# An antibody Fv against a Nostocales ASCH domain

The target is an ASCH domain-containing protein from the cyanobacterial order Nostocales, and the sequence used here may be just one domain of it.

Target sequence: MKALSVRQPWAWAIIYALKDIENRGWPIHYRGDILIHAAKTCTKKEYQVAREFCQGMGIVIPDLISLRRGQVIGIVTIVDCKFSQVASGWGLPGQYHWKLENPREITPIPYIGRLGIFEVPDDLVMEVAA

Starting Fv: VH: QVQLQESGPGLVKPSETLSLTCTVSGFSISDYNLHWVRQAPGKGLEWLGVIDDTGLTLYNTPFTSRLTISVDTSKNQFSLKLSSVTAADTAVYYCARDDNYILVHWGQGTLVTVSS VL: EIVLTQSPDFQSVTPKEKVTITCRASQSIDLSVHWYQQKPDQSPKLLIKHASQLQSGIPSRFSGSGSGTDFTLTINSLEAEDAATYYCQQHVGMRYTFGQGTKLEIK

Predicted complex (target, then binder):
């Protein structure tokens, strides 16, 4: 199953805060389900910048130590990809906006992330019942 | 001023490991993605791979089994190792830094010849 | 893998002429194409990013257009210093590929 590594707290926001745009400097053709891998590295500075951004949207993020890292944490569906010069909600200007829908949790999987799109064995993936 | 400079042996014997270092100045390698690109004499550009600030890599598919890219943040350097070389690996090797995934800054290149 | 095919491979051109180089992708790459100039014994130099955005410090005689699978680099009023090899490049999926190159020579 395809996976994407996302830095915290943005990985958390995709799965738990309805973050529906992932900002990337590169487009994607794939449409369908993708695993969200929470990257291992998150600095205090990166966390503070993201906390301020989320606060401006009325969203309270978990503290840094409670965020899962180095793990696959959820599934989301990629439904569109467009380059935009205009900021929009979670979307930053000058970025490819990957439109995301249907976020859901999985039983977390410790996994070494990779750059770009990588594969995680399907038999490791267990969705959490609603 | 952003600068990248490749260094290493200009001659490597077949079946041995090609090893290059890129020394950078004007920026910290811990803040950017860093690439290797090569060009065989009279041929086009070929992307080899990328490494990020955490040491994670992505390699071009033909090189997955032979290529290692690594960083040394204490020396502001990153390196290339290509094992089991043949004459087909004779090329000019460039290191490059991306700005938001676009290869803007390039080293001047170094020729590596694979010959007995 | 996404293959980029340039046309022509080679062109002999006269100064002040308009030159057009094409790049065709094997799959849609949206706007994710970038153009480079490489002079003999030099490293590549970025000209155009995201199909049509002129890089800082590049002369306005260079322009880019296209989206999806068909892209064009245009040099309006060619200058002698523009004799070089030109490459298109894409990075969909964070995997970089280059076109085979187009060599321009001055008549």
């Amino acid at each position: 199953m395809k996976a994407l590594s996302v830095r915290q707290p943005w990985a958390w926001a995709i799965i738990y805060a309805l973050k529906d745009i992932e900002n990337r400097g590169w487009p994607i053709h794939y449409r369908g389900d993708i695993l969200i891998h929470a990257a291992k590295t998150c600095t205090k500075k990166e966390y503070q910048v993201a906390r301020e951004f989320c606060q401006g949207m009325g969203i309270v993020i978990p503290d840094l130590i409670s965020l899962r890292r180095g793990q696959v944490i959820g599934i989301v569906t990629i439904v569109d990809c467009k380059f935009s010069q205009v900021a929009s909600g979670w979307g930053l200007p000058g970025q490819y906006h990957w439109k995301l829908e249907n976020p859901r949790e999985i039983t977390p999987i410790p996994y070494i992330g990779r750059l770009g799109i990588f594969e995680v064995p399907d038999d490791l993936v267990m969705e959490v019942a609603a | 001023q952003v600068q990248l400079q490749e260094s290493g042996p200009g001659l490597v014997k077949p079946s041995e490991t090609l090893s290059l270092t890129c020394t950078v100045s004007g920026f910290s390698i811990s803040d950017y993605n860093l690439h290797w690109v090569r060009q065989a004499p009279g041929k086009g550009l070929e992307w080899l791979g990328v490494i990020d600030d955490t040491g994670l890599t992505l390699y071009n598919t033909p090189f997955t089994s032979r290529l290692t890219i690594s960083v040394d943040t204490s020396k502001n350097q990153f390196s290339l190792k290509l094992s089991s070389v043949t004459a087909a690996d004779t090329a000019v090797y460039y290191c490059a830094r991306d700005d938001n995934y676009i290869l803007v800054h390039w080293g001047q290149g170094t020729l590596v010849t694979v010959s007995s | 893998e996404i293959v980029l095919t340039q046309s022509p491979d080679f062109q002999s051109v006269t100064p002040k002429e308009k030159v057009t180089i094409t790049c065709r992708a094997s799959q849609s790459i949206d706007l994710s194409v970038h153009w480079y100039q490489q002079k003999p014994d030099q490293s590549p130099k970025l000209l155009i990013k995201h199909a049509s955005q002129l890089q800082s410090g590049i002369p306005s005689r260079f322009s880019g257009s296209g989206s999806g699978t068909d892209f064009t680099l245009t040099i309006n009023s060619l200058e002698a210093e523009d004799a070089a090899t030109y490459y298109c490049q894409q990075h969909v999926g964070m995997r970089y590929t280059f076109g085979q190159g187009t060599k321009l020579e001055i008549k």

The site is mostly loops. On the target it takes in R7, the stretch from G25 to H29, A39 to T41, and I112 to I117, along with strand residues such as F83 and Y96. Antibody residues are always marked heavy or light, and are numbered sequentially along each chain rather than by an antibody scheme. All structures and binding outcomes here are computed predictions, with nothing measured in the lab.

Each round makes one or two substitutions in the current lead, which at first is the starting Fv.

## The CDRs facing target W26, P27 and L115

Round 1 pairs heavy N100Q with light M94V. Heavy N100, in CDR-H3, only grazes target G25, G94 and Q95, while light M94, in CDR-L3, lies against target W26, L115 and G116. With both substitutions in place, the Fv is predicted to bind about as well as before, and the current lead stays.

Heavy Q100 finds no stable contact. Light V94 keeps target W26 and G116 but loses L115, and light H91 stops packing against target W26. A shorter hydrophobic side chain seems tolerable at light 94, at least in this pairing.

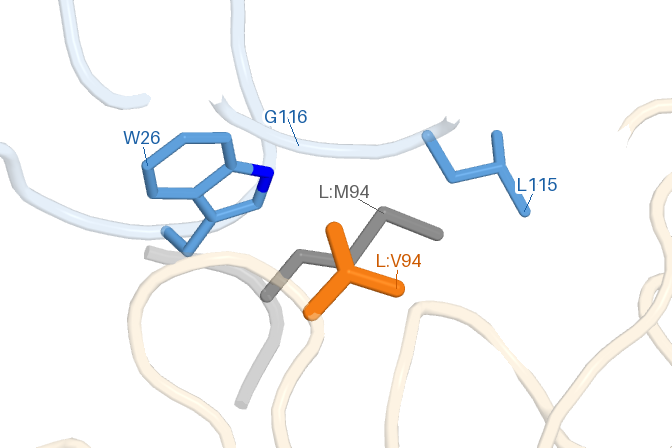
Light M94V beside target W26, L115 and G116, with the old side chain in gray, the new one in orange and target residues in blue. The close-ups each come from a single predicted structure, whose polar contacts are dashed; the text follows the consensus of the predictions, so the two can differ.

Round 2 combines heavy L56N and light S32R. Heavy L56, in CDR-H2, rests on target G113 and L115. Light S32, in CDR-L1, touches target P27 and makes a backbone hydrogen bond with Y96. In this variant, predicted recognition of the target is poorer.

The complex is too uncertain to read new contacts from. Asparagine may weaken a nonpolar contact, or arginine may crowd a space suited to serine, but the two effects cannot be separated.

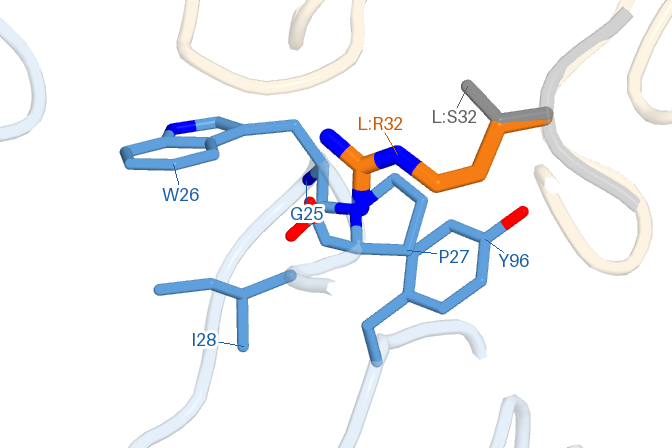
Light S32R, laid onto the earlier design's pose, with target G25, W26, P27, I28 and Y96.

Round 3 makes light S28Y and light H91E. Light S28, in CDR-L1, has a backbone hydrogen bond with target H29. Light H91, in CDR-L3, hydrogen-bonds to the backbone of target G25 and leans on W26. Placed in the current lead, the pair shifts modelled binding unfavorably.

No reliable pose emerges. The bulk of tyrosine or the cost of partly burying a carboxylate could be responsible.

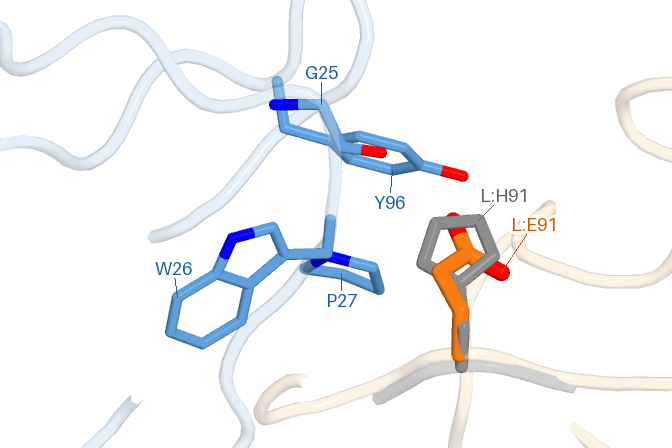
Light H91E, superposed on the earlier design's pose, with target G25, W26, P27 and Y96.

Round 4 is light V92Q, at a CDR-L3 valine that sits against target P27. Predicted affinity declines from that of the current lead.

The variant cannot be placed with confidence. A compact nonpolar side chain probably suits the proline ring better than a long, flexible amide does.

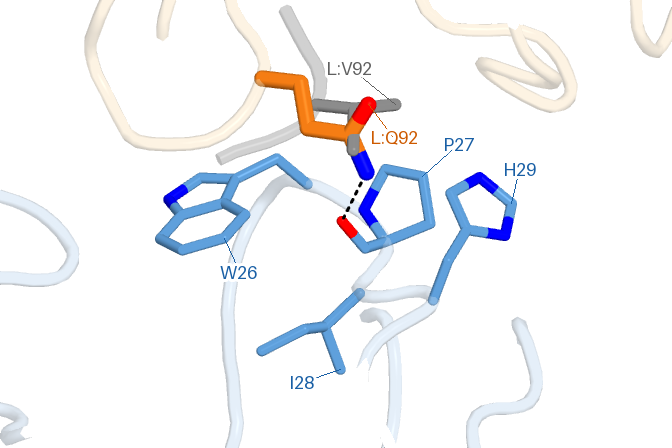
Light V92Q with target W26, P27, I28 and H29.

Round 5 is heavy V50W, in CDR-H2, where the valine touches target L115. Under this substitution, computed affinity goes down.

There is no dependable geometry to inspect. Both residues are hydrophobic, so size or shape is the likelier problem, with too little room for an indole.

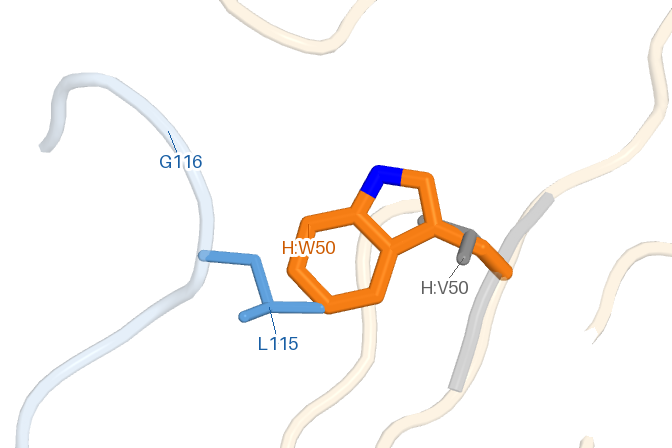
Heavy V50W, laid onto the earlier design's pose, with target L115 and G116.

Round 6 brings together heavy L56N and light M94V. Both original residues contact target L115, the leucine also reaching G113 and the methionine W26 and G116. Binding with this pair is predicted to worsen.

The pose is unresolved. Because light M94V is tolerated in round 1, suspicion falls on heavy L56N, although thinning two contacts with target L115 at once may also matter.

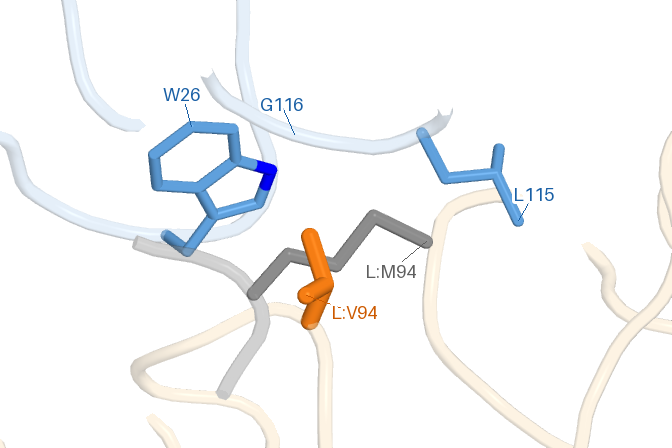
Light M94V with target W26, L115 and G116.

Round 7 is heavy D52I, at a CDR-H2 aspartate that also lies against target L115. With isoleucine in place, the Fv is expected to bind less well.

No trustworthy pose is available to explain this. A hydrophobic residue looks like a natural partner for leucine, but the aspartate may help shape its own loop, or a beta-branched side chain may fit badly.

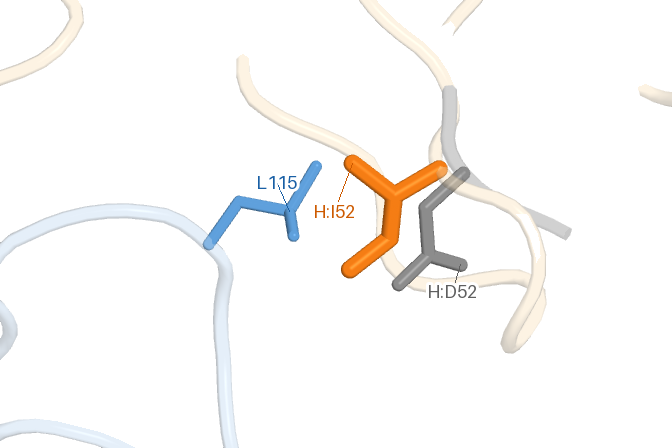
Heavy D52I, superposed on the earlier design's pose, with target L115.

Round 8 pairs light S32T with light M94G. The serine contacts target P27 and Y96, and the methionine spans W26, L115 and G116. Modelled recognition is poorer in this variant.

Its placement is again uncertain. Threonine adds a methyl group where space may be tight, and glycine removes a whole packing side chain, so either could contribute.

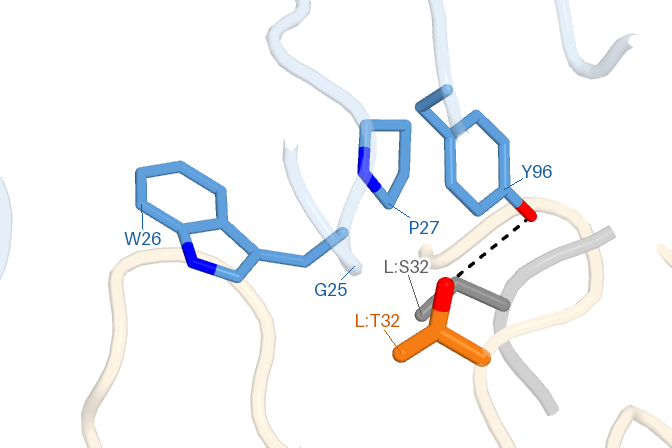
Light S32T with target G25, W26, P27 and Y96.

## Around target Q85, T41 and Y96

Round 9 is light Q53I, in CDR-L2, where the glutamine just brushes target Q85. The substitution shifts predicted binding unfavorably, so the starting Fv remains the current lead.

The variant has no well-defined pose, and so faint an original contact does not explain the result.

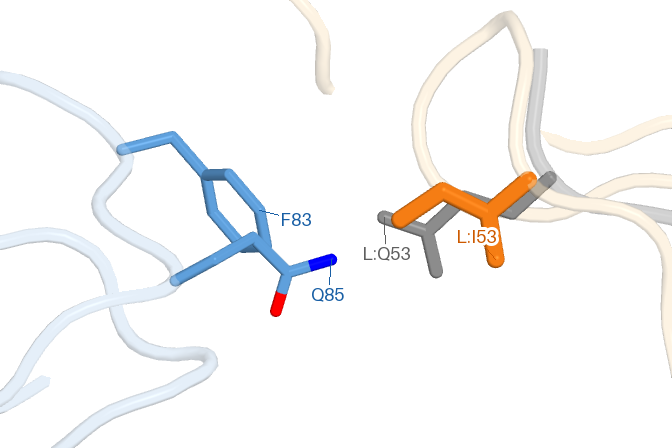
Light Q53I with target F83 and Q85.

Round 10 combines heavy T54E and light H91N. Heavy T54, in CDR-H2, rests against target T41, while light H91 engages the target's G25 backbone and W26. Predicted affinity improves greatly, and this variant becomes the current lead.

Heavy E54 forms a salt bridge with target R7, packs against K40 and T41, and hydrogen-bonds to both their backbones and to the T41 side chain. Light N91 only skims target G25 and W26. Nearby, light L31 gains packing with target F83 and a backbone hydrogen bond with Y96, and light S32 adds a hydrogen bond to that same tyrosine.

A carboxylate reaching backbone amides and a hydroxyl is an attractive explanation. However, the smaller residue at light 91 may also let CDR-L1 settle closer, and neither substitution is tested alone. Both are carried forward.

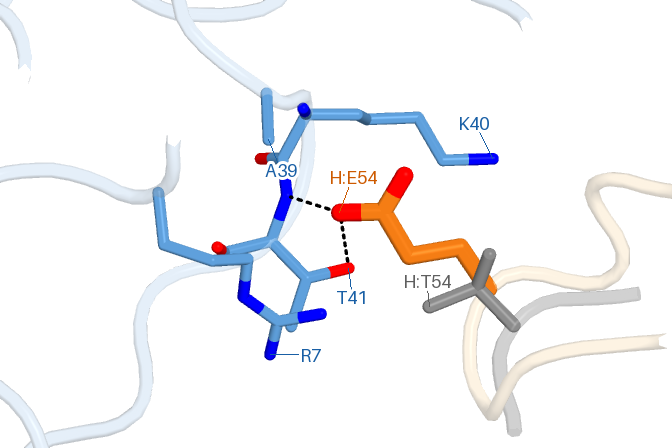
Heavy T54E with target R7, A39, K40 and T41.

Round 11 is light D30L, at a CDR-L1 aspartate lying against target P27 and Y96. Under this substitution, computed affinity holds about steady, and the aspartate stays.

Leucine packs against the same two residues. Light G93 gains a backbone-to-backbone hydrogen bond with target P27, while heavy E54 loses its salt bridge and light S32 loses its added hydrogen bond to target Y96. These changes may offset one another, and the packing at light 30 does not appear to need a charge.

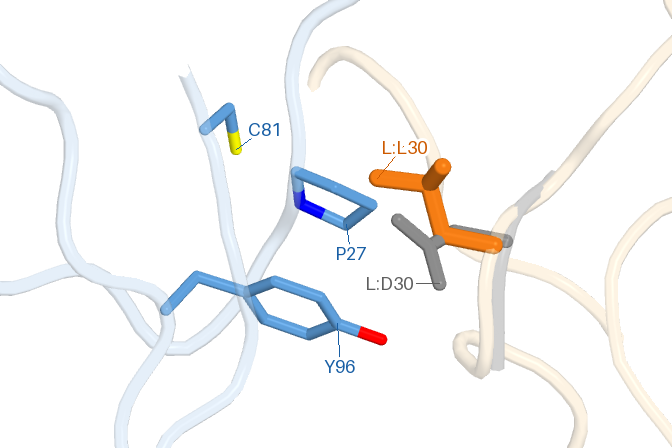
Light D30L with target P27, C81 and Y96.

## CDR-H3 and the light chain along target G25 to P27

Round 12 is heavy N100L, at the asparagine that grazes target G25, G94 and Q95. Predicted binding improves, and the leucine joins the current lead.

Heavy L100 makes only glancing contact with target G25 and Q95, so the contacts do not explain the gain. Leucine may favor a useful CDR-H3 conformation or cost less to desolvate than an amide. That would fit the lack of gain with glutamine in the round 1 pair.

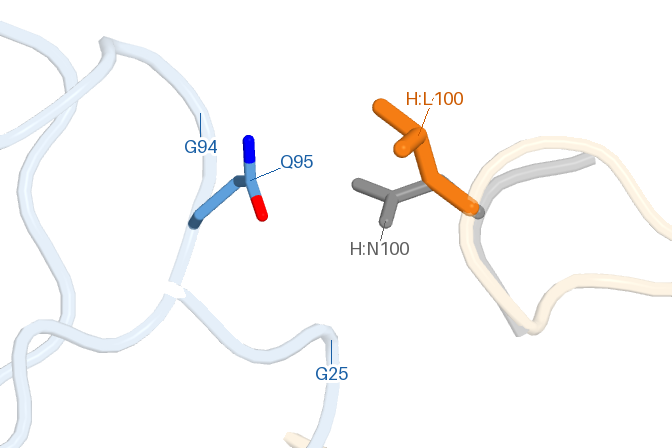
Heavy N100L with target G25, G94 and Q95.

Round 13 makes light M94G alone. In the current lead, the methionine packs against target W26 and L115. With glycine in place, the Fv is predicted to bind less well.

Light G94 scarcely reaches target W26. CDR-L1 contacts change too: light S28 loses its backbone hydrogen bond with target H29, light D30 gains a hydrogen bond to that histidine, and light S32 comes away from target P27. Taken with round 1, this suggests that light 94 needs some nonpolar bulk, which valine can partly supply.

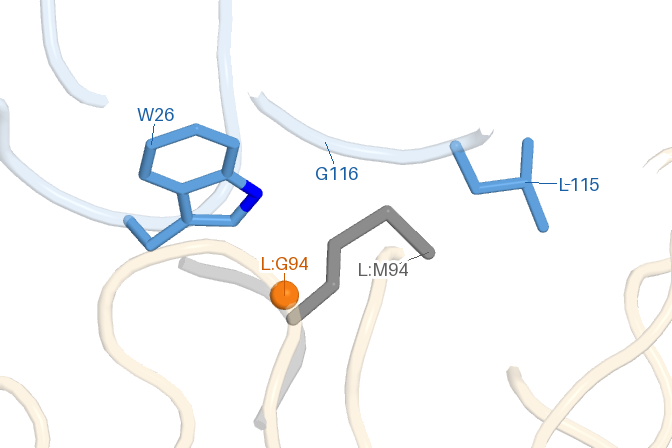
Light M94G with target W26, L115 and G116.

Round 14 is light S32I. The serine now touches target P27 and holds Y96 through both a backbone hydrogen bond and a second hydrogen bond. In this variant, predicted recognition is far poorer.

No convincing pose results. Isoleucine removes the hydroxyl and adds branched bulk. The arginine and threonine variants also fare worse, though each carries a second substitution, so the simplest reading is a tight polar site that suits serine.

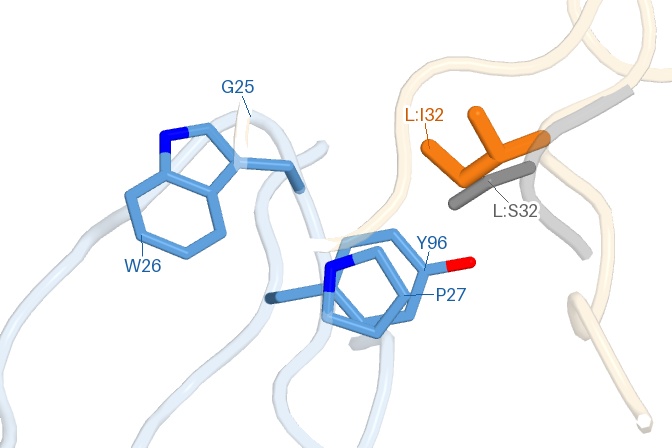
Light S32I with target G25, W26, P27 and Y96.

Round 15 is light G93N, at a CDR-L3 glycine in marginal contact with target W26 and G116. Placed in the current lead, it shifts modelled binding favorably by a large margin and is carried forward.

Light N93 packs against target W26 and I117 and hydrogen-bonds to the I117 backbone. It probably fills space that glycine leaves empty, bridging two target loops while finding a partner for its amide.

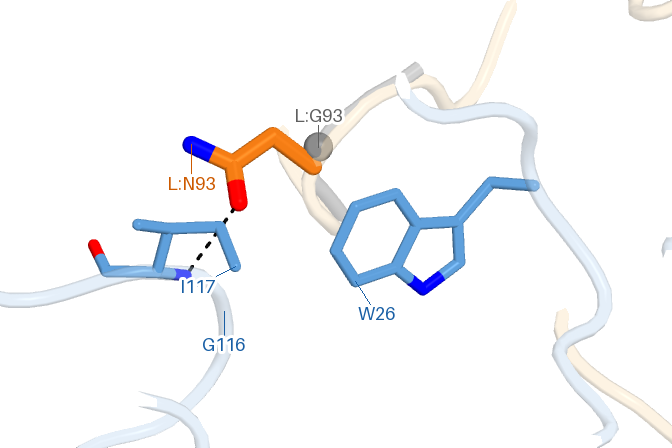
Light G93N with target W26, G116 and I117.

## CDR-H2 and CDR-L3 along target I112 to I117

Round 16 is heavy D52E, which lengthens the acidic side chain beside target L115 by one methylene. Computed affinity falls below that of the current lead.

Heavy E52 keeps the contact with target L115 and adds a salt bridge to R7, but heavy D53 now sits close to target E46. Repulsion between those two acids may outweigh the new ion pair. Since isoleucine also fares worse, heavy 52 seems to favor the particular size and shape of aspartate.

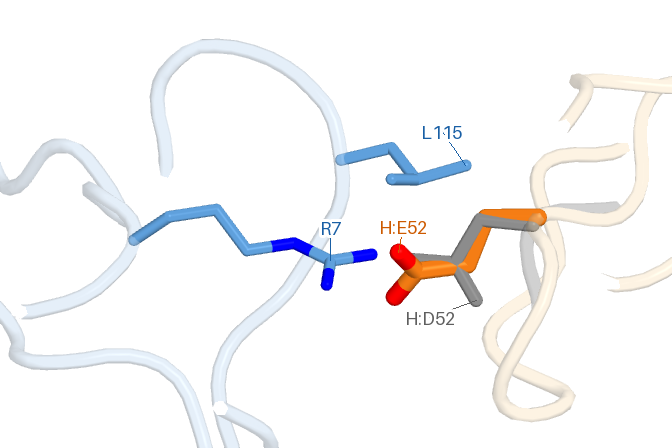
Heavy D52E with target R7 and L115.

Round 17 combines heavy L56N and light N93D. The leucine lies along target G113, R114 and L115, while light N93 contacts target W26 and I117, including the hydrogen bond to the I117 backbone. Predicted binding worsens sharply, and neither substitution is kept.

Heavy N56 only brushes target I112 to L115. Light D93 gives up the asparagine's contacts and instead makes a backbone-to-backbone hydrogen bond with target P27. Elsewhere, heavy E54 gains a salt bridge to target R7 and a backbone hydrogen bond with K40, and light S32 trades a hydrogen bond to target Y96 for packing.

Both substitutions loosen contact with the same target loop. Aspartate's side chain cannot donate a hydrogen bond as asparagine's can, which may matter, but heavy L56N appears in two other poorer variants and may share the cost.

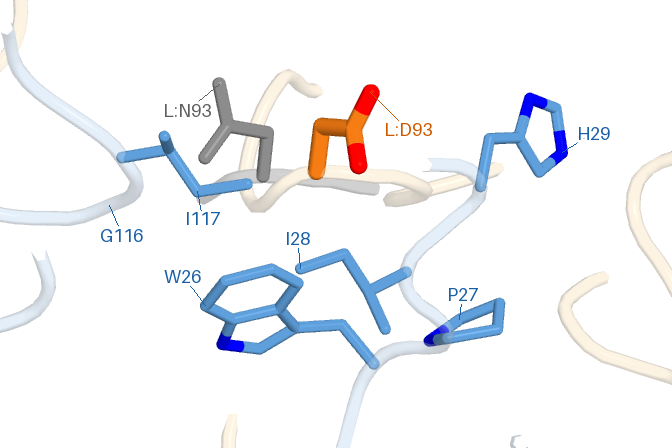
Light N93D with target W26, P27, I28, H29, G116 and I117.

## The whole interface

The best design in the series is the round 15 variant. It carries heavy T54E, heavy N100L, light H91N and light G93N, and is predicted to bind far better than the starting Fv, with a confidently modelled interface.

Final Fv: VH: QVQLQESGPGLVKPSETLSLTCTVSGFSISDYNLHWVRQAPGKGLEWLGVIDDEGLTLYNTPFTSRLTISVDTSKNQFSLKLSSVTAADTAVYYCARDDLYILVHWGQGTLVTVSS VL: EIVLTQSPDFQSVTPKEKVTITCRASQSIDLSVHWYQQKPDQSPKLLIKHASQLQSGIPSRFSGSGSGTDFTLTINSLEAEDAATYYCQQNVNMRYTFGQGTKLEIK

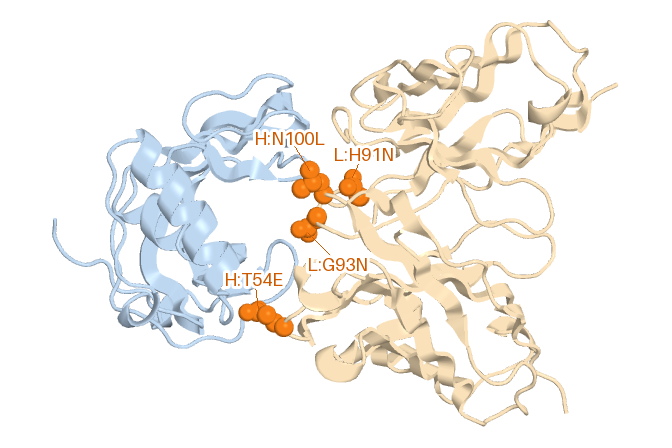
The final complex, with the target in pale blue, the Fv in pale orange and the side chains that differ from the start as orange spheres.

The predictions favor nonpolar cover over target L115 and W26, supplied by heavy L56, heavy L58, heavy Y101 and light M94, with compact light V92 against target P27. They strongly favor asparagine over glycine at light 93, where a neutral amide reaches the target's I117 backbone. Light 32 does best as a small serine hydrogen-bonded to target Y96. Around it, light L31 and light H50 cover target F83, and light S28 holds target H29.

In CDR-H2, the favored arrangement has a short aspartate at heavy 52, heavy D53 paired with target R7, and heavy E54 hydrogen-bonded to target K40 and T41. The glutamate's own salt bridge comes and goes and is absent from the final model, and its predicted benefit is seen only together with light N91. Leucine is preferred at heavy 100 despite little direct contact, while light 30 accepts either aspartate or leucine.

The predictions argue against extra bulk at light 32 or heavy 50, glycine at light 94, glutamine at light 92, isoleucine at light 53, and isoleucine or glutamate at heavy 52. On the weaker evidence of paired substitutions, they also discourage asparagine at heavy 56, tyrosine at light 28, and acids at light 91 or light 93.